# Changes to a nanobody designed against a hydroxypyruvate isomerase family protein

The target is a hydroxypyruvate isomerase family protein from Gammaproteobacteria.

Target sequence: MPKRLKSVELDEDTAWQTLVANIGWAAEKLADEGITLCLEAINARVDMPRFFLDTSGKVIALIEEIEADNLRLQYDIYHMQIMHGDLVRSMECLLPWIGYIQFTDNPGRHEPGTGEINFSNVFSAIDKMDYDGWVSAEYLPSGATAESLYWLPAQN

Starting nanobody (VHH), numbered sequentially rather than by an antibody scheme: EVQLVESGGGLVQPGGSLRLSCTASGMIRGYLAMGWYRQAPGNQRELAATINKADRTKYADSVKGRFTISRDKNTVYLQMNSLKPEDTAVYYCHLLYIGLDDSLDDYWGQGTQVTVSS

Predicted complex (target, then binder):
């Protein structure tokens, strides 16, 4: 029996509708527990080819369509540097939706200082934004692990 | 694609009040914030007030305590009290939009004149 070829392609509308349904259901269940669900966009250019939810704009559109009060954006500086850049302006504009900021350097996904991102400026800008959410480091240490932990935010 | 329709400008005496409104239509699912900028003759356009979808507001120092921004869905209002001659300007409705490609786009109304004169 030859394989069927017409089942190969889901269009973006079908993928979108599936995301809306699944995330909406999860958000409703977690809302009963008082739990916030953070949605992360992951770059489709380097780490997750063909990953659909690969920009903050898509996450915002998804949150706005679902209309759940407990959905937030997880802003990953590494992924968004790959997809668009414009990090400080984007975080300022997206601040109302951001529940979690994550960072590593690009290229290489190592600790700050190993790549192209000016983290001194980025962290200073985040401090000025009146951001009251979590900030977390997730990186592959390029050197001594203990040294890479000293800049971890005190209230985490 | 996004269209902004403004109303409420005009001539008022010092100490008077005006209320501006602006309604956004079109593809507004990626709307992040709306607000009002103003431009007096010979000056650069400057922020007067902004409100985001979480109802957080930001005001220029020159209008704090006198102006109040609010929104109802896709309509933004600017209540302007205790108006001064220095508030005379063209007031532009502004909408900040994020596209599915993460582009940040600014949309502007045509402007409405506010004149504060005795």
């Amino acid at each position: 029996m030859p394989k069927r070829l017409k089942s190969v392609e889901l269009d973006e509308d079908t993928a979108w509708q599936t995301l809306v349904a699944n995330i909406g259901w999860a958000a409703e269940k977690l809302a009963d527990e008082g739990i916030t669900l953070c949605l992360e966009a992951i770059n489709a250019r380097v780490d997750m080819p063909r990953f659909f939810l690969d920009t903050s704009g898509k996450v915002i559109a998804l949150i706005e369509e679902i209309e759940a009060d407990n959905l937030r954006l997880q802003y990953d500086i590494y992924h968004m540097q790959i997809m668009h850049g414009d990090l400080v302006r984007s975080m300022e504009c997206l601040l109302p939706w951001i529940g979690y900021i994550q960072f590593t350097d690009n290229p290489g996904r190592h600790e700050p200082g190993t790549g192209e991102i000016n983290f001194s400026n980025v962290f200073s800008a985040i401090d000025k934004m009146d951001y009251d959410g979590w900030v977390s480091a997730e990186y592959l240490p390029s050197g001594a692990t203990a040294e890479s932990l000293y800049w971890l935010p005190a209230q985490n | 694609e996004v269209q902004l329709v403004e109303s409420g400008g005009g001539l008022v005496q010092p100490g008077g009040s005006l209320r501006l409104s602006c309604t956004a239509s079109g593809m507004i699912r990626g709307y992040l914030a709306m607000g009002w900028y103003r431009q007096a003759p010979g000056n650069q356009r400057e922020l007067a007030a902004t409100i985001n979808k979480a109802d957080r507001t930001k005001y220029a120092d020159s209008v704090k305590g006198r102006f109040t921004i609010s929104r109802d869905k896709n309509t933004v209002y600017l209540q302007m009290n205790s108006l001064k001659p220095e508030d005379t300007a063209v007031y532009y409705c502004h909408l900040l939009y994020i596209g599915l490609d993460d582009s940040l786009d600014d949309y502007w109304g045509q402007g409405t004149q506010v004149t504060v004169s005795s």

All structures and outcomes described here are computed predictions, and none has been measured in an experiment.

## p.Leu32Asn

The bottom line on p.Leu32Asn is poorer predicted binding than the starting design. In the binder's CDR1, Leu32 rests against target Cys93, Leu94 and Trp97. Asparagine keeps only Cys93, adding a hydrogen bond to its backbone, while binder Ile98 trades target Gly57 and Ile60 for Cys93. With asparagine, the gains apparently do not cover the losses, and the starting design is retained.

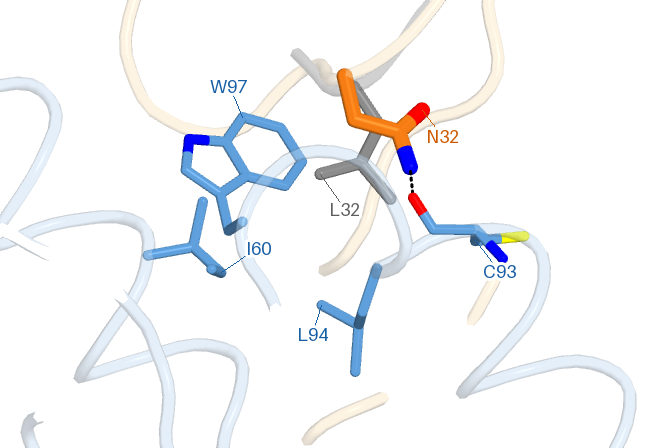
Close-up of p.Leu32Asn, with the old side chain in gray, the new one in orange, and target Ile60, Cys93, Leu94 and Trp97 in blue. The close-ups each come from a single predicted structure, whose polar contacts are dashed; the text counts only contacts that most of the models share.

## p.Leu100Glu

The p.Leu100Glu change is about neutral for predicted binding and is not adopted. At this CDR3 position, leucine and glutamate both lie against target Lys58 and hydrogen-bond to target Thr55 through their main chain. That bond needs no particular side chain, which may explain the tolerance.

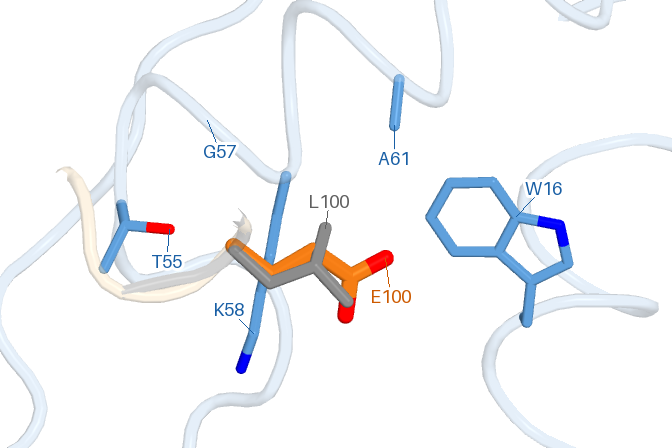
The p.Leu100Glu site with target Trp16, Thr55, Gly57, Lys58 and Ala61.

## p.Asp102Tyr

In the modelled complex, p.Asp102Tyr is a strongly affinity-reducing change. Binder Asp102, in CDR3, nestles against target Thr55, Ser56 and His84. It hydrogen-bonds to the backbone of target Ser56 and Gly57, and its own backbone bonds to His84. The mutant cannot be placed reliably on the target, plausibly because a bulky ring cannot stand in for a compact carboxylate.

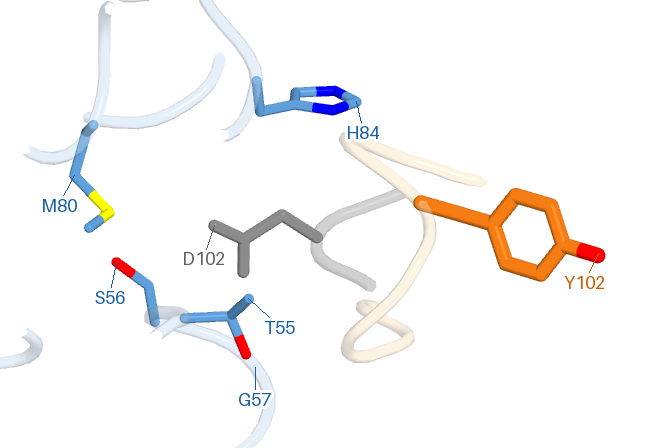
The p.Asp102Tyr mutant laid onto the earlier design's pose, with target Thr55, Ser56, Gly57 and His84.

## p.Ile98Gln

Relative to the starting design, predicted binding deteriorates sharply with p.Ile98Gln. Ile98 in CDR3 covers a nonpolar patch formed by target Gly57, Ile60 and Leu94. No dependable arrangement of the complex emerges with glutamine, whose polar amide is probably costly to bury there.

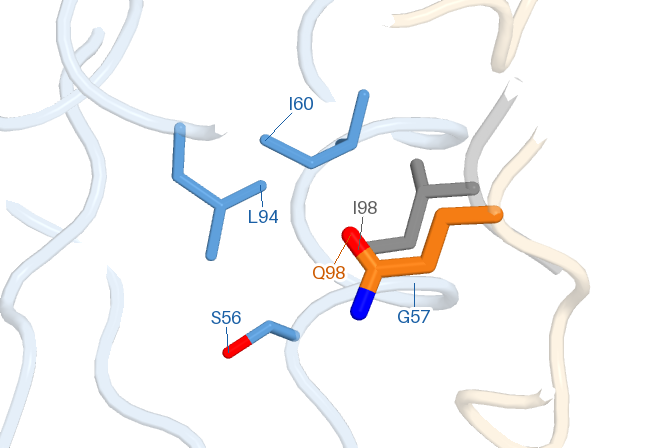
Close-up of p.Ile98Gln with target Ser56, Gly57, Ile60 and Leu94.

## p.Asp101Phe

Compared with the starting design, p.Asp101Phe produces looser predicted binding. Asp101 in CDR3 only grazes target Thr55 and His84, yet the mutant's position on the target is uncertain. Such faint contacts do not explain the loss, although a large hydrophobic group may suit this part of the loop poorly.

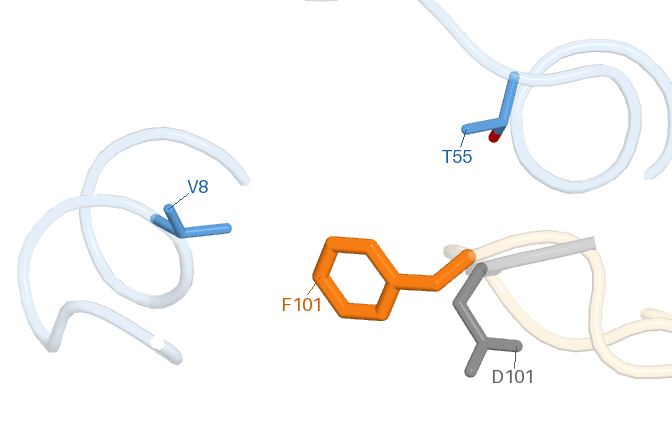
The p.Asp101Phe site with target Val8 and Thr55.

## p.Asp102Val

The result for p.Asp102Val is much poorer predicted binding, with no well-defined binding mode. Valine is close to aspartate in size, but it is β-branched and its side chain cannot accept hydrogen bonds from the backbone of target Ser56 and Gly57. Compactness alone therefore seems insufficient here.

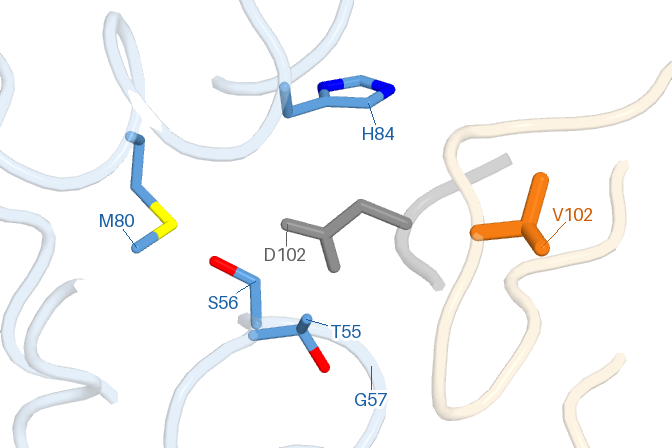
Close-up of p.Asp102Val with target Thr55, Ser56, Gly57, Met80 and His84.

## p.Asp102Ser

The p.Asp102Ser change hurts predicted binding, though less than tyrosine or valine does. Serine preserves the hydrogen bonds to target Ser56, Gly57 and His84 but no longer fits closely against Thr55 and Ser56. Aspartate's extra reach and negative charge probably suit these backbone groups at the start of a target helix. The starting design remains the best design so far.

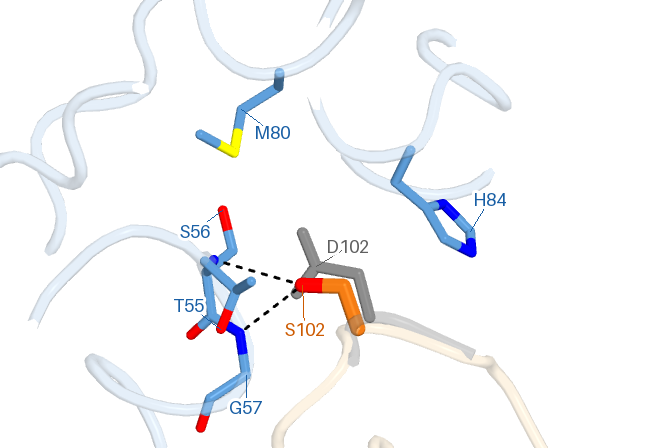
The p.Asp102Ser site with target Thr55, Ser56, Gly57, Met80 and His84.

## p.Leu32Ser

For the binder in complex with the target, p.Leu32Ser is predicted to enhance affinity. Serine gives up leucine's contacts with target Leu94 and Trp97, stays against Cys93 and hydrogen-bonds to its backbone. Binder Ile98 again moves from target Gly57 and Ile60 to Cys93. These contacts match those of asparagine, so they do not explain the opposite outcome, but the smaller serine may form the bond with less strain. The change is carried forward.

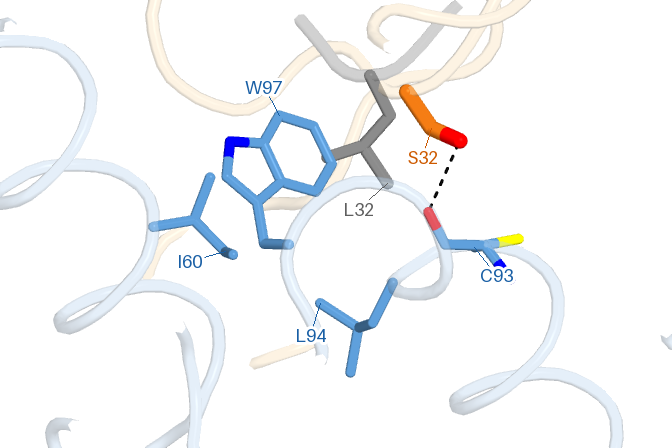
Close-up of p.Leu32Ser with target Ile60, Cys93, Leu94 and Trp97.

## p.Tyr31Asp + p.Ser32Leu + p.Asp102Glu

With p.Tyr31Asp + p.Ser32Leu + p.Asp102Glu, predicted binding deteriorates greatly relative to the best design so far. In CDR1, Tyr31 only brushes target Trp97, whereas Asp31 and its neighbour Gly30 bond through their backbones to target Glu64. Meanwhile, binder Lys53 loses its salt bridge to Glu64 and its contact with target Pro96. Binder Leu32 and Ile98 recover their original contacts. Glu102 keeps the bonds to the backbone of target Ser56 and Gly57 and adds one to Ser56, but loses the bond to target His84. No single change can be blamed, and none is kept.

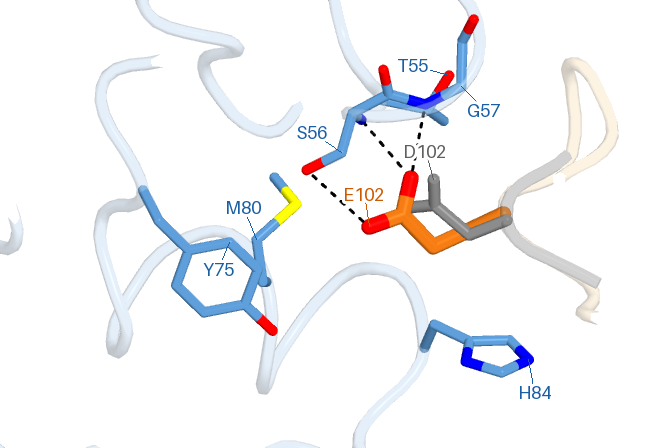
Close-up of p.Asp102Glu with target Thr55, Ser56, Gly57, Tyr75 and His84.

## p.Asp102Ser in the Ser32 design

Compared with the best design so far, p.Asp102Ser produces looser modelled binding. Serine still bonds to the backbone of target Ser56 and Gly57 and touches His84. It loses the close fit against target Thr55 and Ser56, and this time also the backbone bond to His84. Aspartate stays.

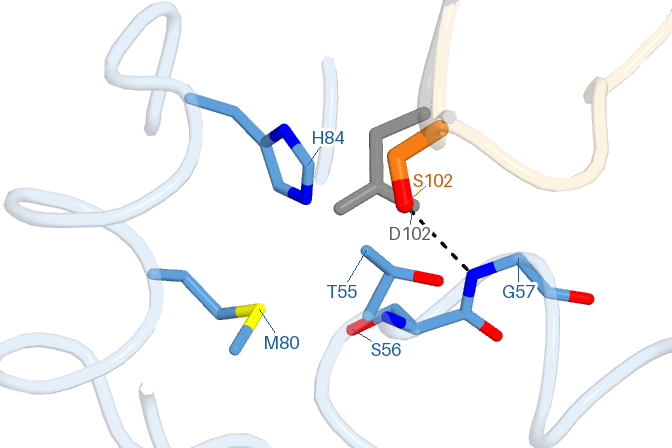
The p.Asp102Ser change beside target Thr55, Ser56, Gly57, Met80 and His84.

## p.Asp101Asn

The bottom line on p.Asp101Asn is that predicted binding is essentially unaffected, and the change is not kept. Both residues merely skim target Thr55 and His84. Taken with the phenylalanine mutant, this suggests that a small polar residue suits the position and that its charge matters little.

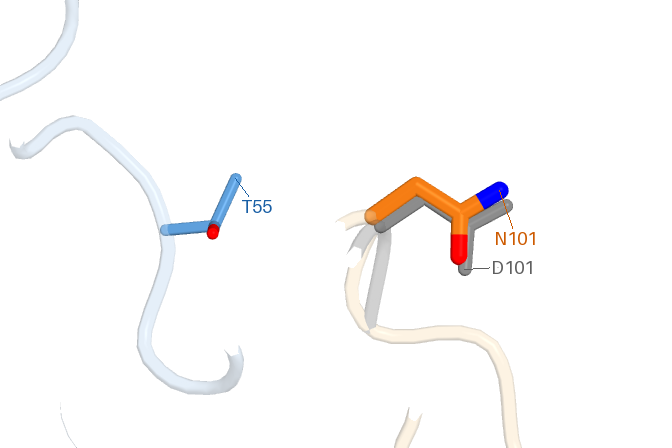
Close-up of p.Asp101Asn with target Thr55.

## p.Arg29Trp

The p.Arg29Trp change helps predicted binding. Arg29 in CDR1 touches target Ala61 and forms a salt bridge with target Glu65. Tryptophan gives up the bridge and lies along the same target helix, across Gly57, Ile60 and Ala61. Glycine and alanine leave a shallow surface that a flat ring can cover, which probably outweighs the lost charge pair. Trp29 joins Ser32 in the best design so far.

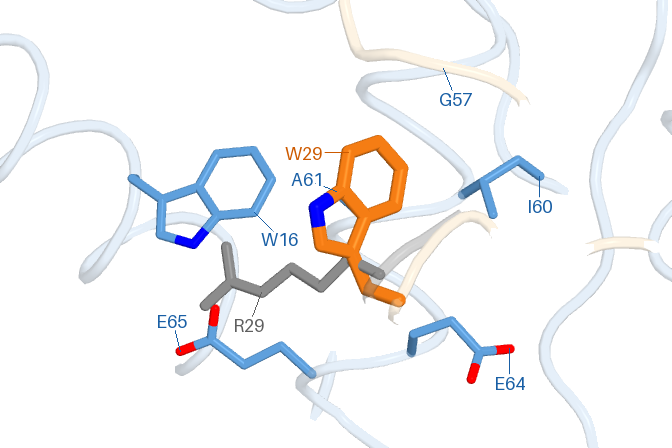
The p.Arg29Trp site with target Gly57, Ile60, Ala61, Glu64 and Glu65.

## p.Ile28Thr

In the modelled complex, p.Ile28Thr is an affinity-reducing change and is set aside. Ile28 in CDR1 has no persistent contact with the target, and threonine only just reaches target Lys3 and Arg4. Elsewhere, binder Trp29 exchanges target Gly57 for Trp97, and binder Arg56 loses its salt bridge with target Asp132. The cost may thus be indirect, arising from how the loops sit.

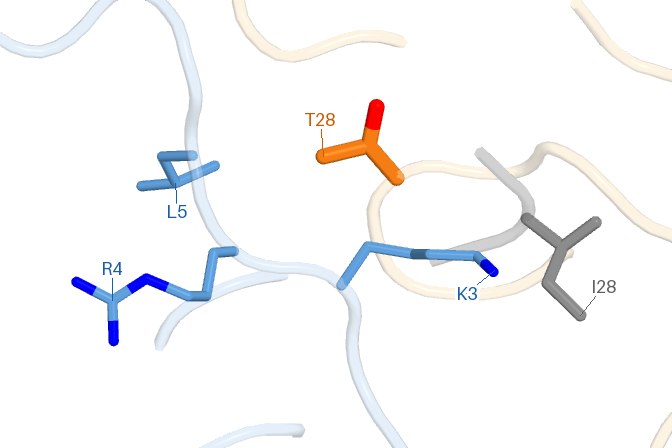
Close-up of p.Ile28Thr, with the old binder laid onto the new pose, beside target Lys3, Arg4 and Leu5.

## p.Asp102Ser in the Trp29, Ser32 design

Relative to the best design so far, computed binding deteriorates with p.Asp102Ser. Serine again retains the bonds to the backbone of target Ser56 and Gly57, while losing the snug fit at Thr55 and Ser56 and the bond to target His84. Binder Trp29 also leaves target Gly57, and the salt bridge between binder Arg56 and target Asp132 breaks. The preference for aspartate holds in all three backgrounds.

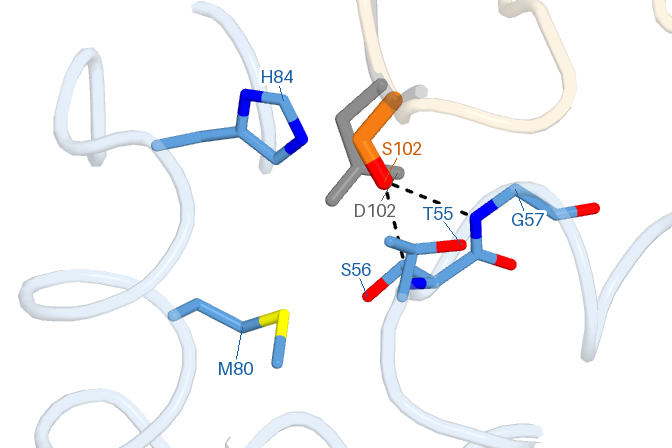
View of p.Asp102Ser with target Thr55, Ser56, Gly57, Met80 and His84.

## p.Ser32Ala + p.Arg56Tyr + p.Asp102Glu

Compared with the best design so far, p.Ser32Ala + p.Arg56Tyr + p.Asp102Glu produces far looser predicted binding, and no trustworthy complex is obtained. Alanine removes the hydroxyl of binder Ser32, a residue that bonds to the backbone of target Cys93 and touches Trp97. Tyrosine removes the charge of Arg56 in CDR2, which pairs with target Asp132 and bonds to the backbone of Asp130. Glutamate lengthens the closely fitted binder Asp102. Both mutants containing Glu102 fare very poorly, but neither isolates its effect. All three changes are dropped.

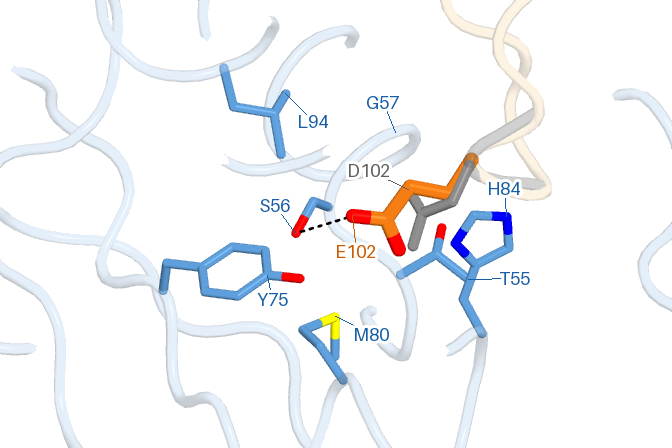
The p.Asp102Glu site with target Thr55, Ser56, Gly57, Tyr75, His84 and Leu94.

## p.Ile28Thr + p.Tyr31Ile + p.Tyr97Lys

The result for p.Ile28Thr + p.Tyr31Ile + p.Tyr97Lys is improved predicted binding, and all three changes are carried forward. The new residues make only glancing contacts: Thr28 with target Glu64, Ile31 with target Trp97 (as tyrosine did), and Lys97 in CDR3 with target Cys93. Neither Ile28 nor Tyr97 of the binder had a lasting contact.

The clearer differences lie elsewhere. Binder Gly30 gains a backbone hydrogen bond to target Glu64, binder Leu104 reaches target Ser90, and binder Ile98 exchanges target Cys93 for Ile60, while binder Ala54 eases away from target Pro96. The loops may settle more favorably, but no one change can be credited, and p.Ile28Thr alone is unfavorable.

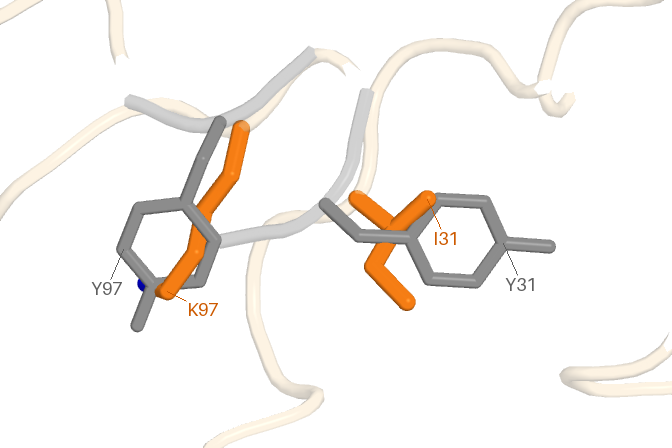
Close-up of p.Tyr31Ile + p.Tyr97Lys, with no target residue near enough to be drawn.

## p.Ser32Thr + p.Ala54Val + p.Ser103Pro

The p.Ser32Thr + p.Ala54Val + p.Ser103Pro combination severely hurts predicted binding, leaves the binder without a reliable placement, and is discarded. Beforehand, binder Ser32 bonds to target Cys93 and touches Trp97, while Ala54 in CDR2 and Ser103 in CDR3 lightly brush target Pro96 and His84, respectively. The branched threonine and valine could crowd the target helix, and proline could distort the loop beside binder Asp102. These possibilities cannot be separated.

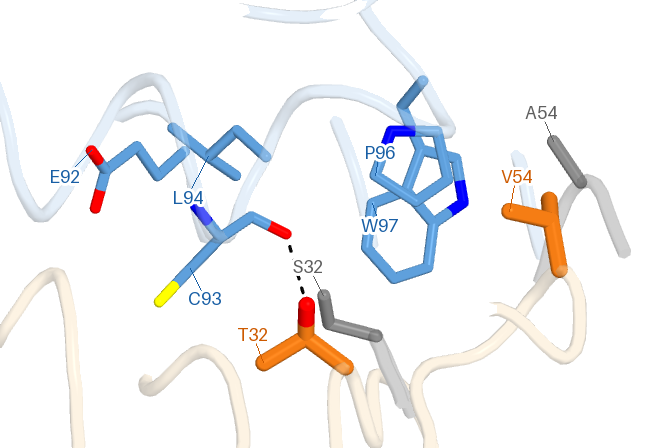
Close-up of p.Ser32Thr + p.Ala54Val with target Glu92, Cys93, Leu94, Pro96 and Trp97.

## p.Ile28Thr + p.Arg29Trp + p.Tyr31Ile + p.Leu32Ser + p.Tyr97Lys

The best design overall carries these five changes. It is predicted to bind far better than the starting nanobody, and its interface is modelled with confidence.

Final sequence: EVQLVESGGGLVQPGGSLRLSCTASGMTWGISAMGWYRQAPGNQRELAATINKADRTKYADSVKGRFTISRDKNTVYLQMNSLKPEDTAVYYCHLLKIGLDDSLDDYWGQGTQVTVSS

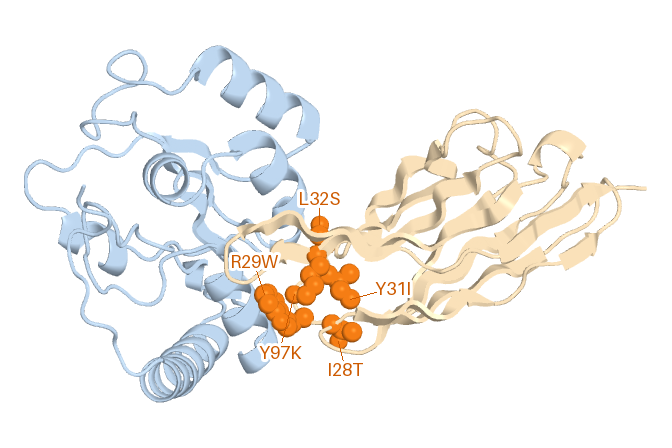
The whole final complex, with the target in pale blue, the binder in pale orange and the side chains that differ from the start as orange spheres.

The predictions favor a binder anchored through CDR3. Binder position 102 calls for aspartate, which meets the backbone of target Ser56 and Gly57, and position 98 for a hydrophobic residue such as isoleucine against target Ile60 and Leu94. Binder Leu96 and Leu104, never varied, extend the contact around target Arg89, Ser90 and Cys93. Position 100 accepts leucine or glutamate, and position 101 aspartate or asparagine.

In CDR1, the predictions favor a broad aromatic ring at position 29, over target Gly57, Ile60 and Ala61, and a small hydrogen-bonding serine at position 32, facing target Cys93. Binder Thr28, Ile31 and Lys97 are supported only as a set. In CDR2, the basic Lys53 pairs with target Glu64, which also bonds to the backbone of binder Gly30, and Arg56 reaches the backbone of target Asp130.

The predictions argue against tyrosine, valine or serine at binder position 102, glutamine at 98, phenylalanine at 101 and asparagine at 32. Glutamate at 102 and proline at 103 also warrant caution, although each appears only alongside other changes.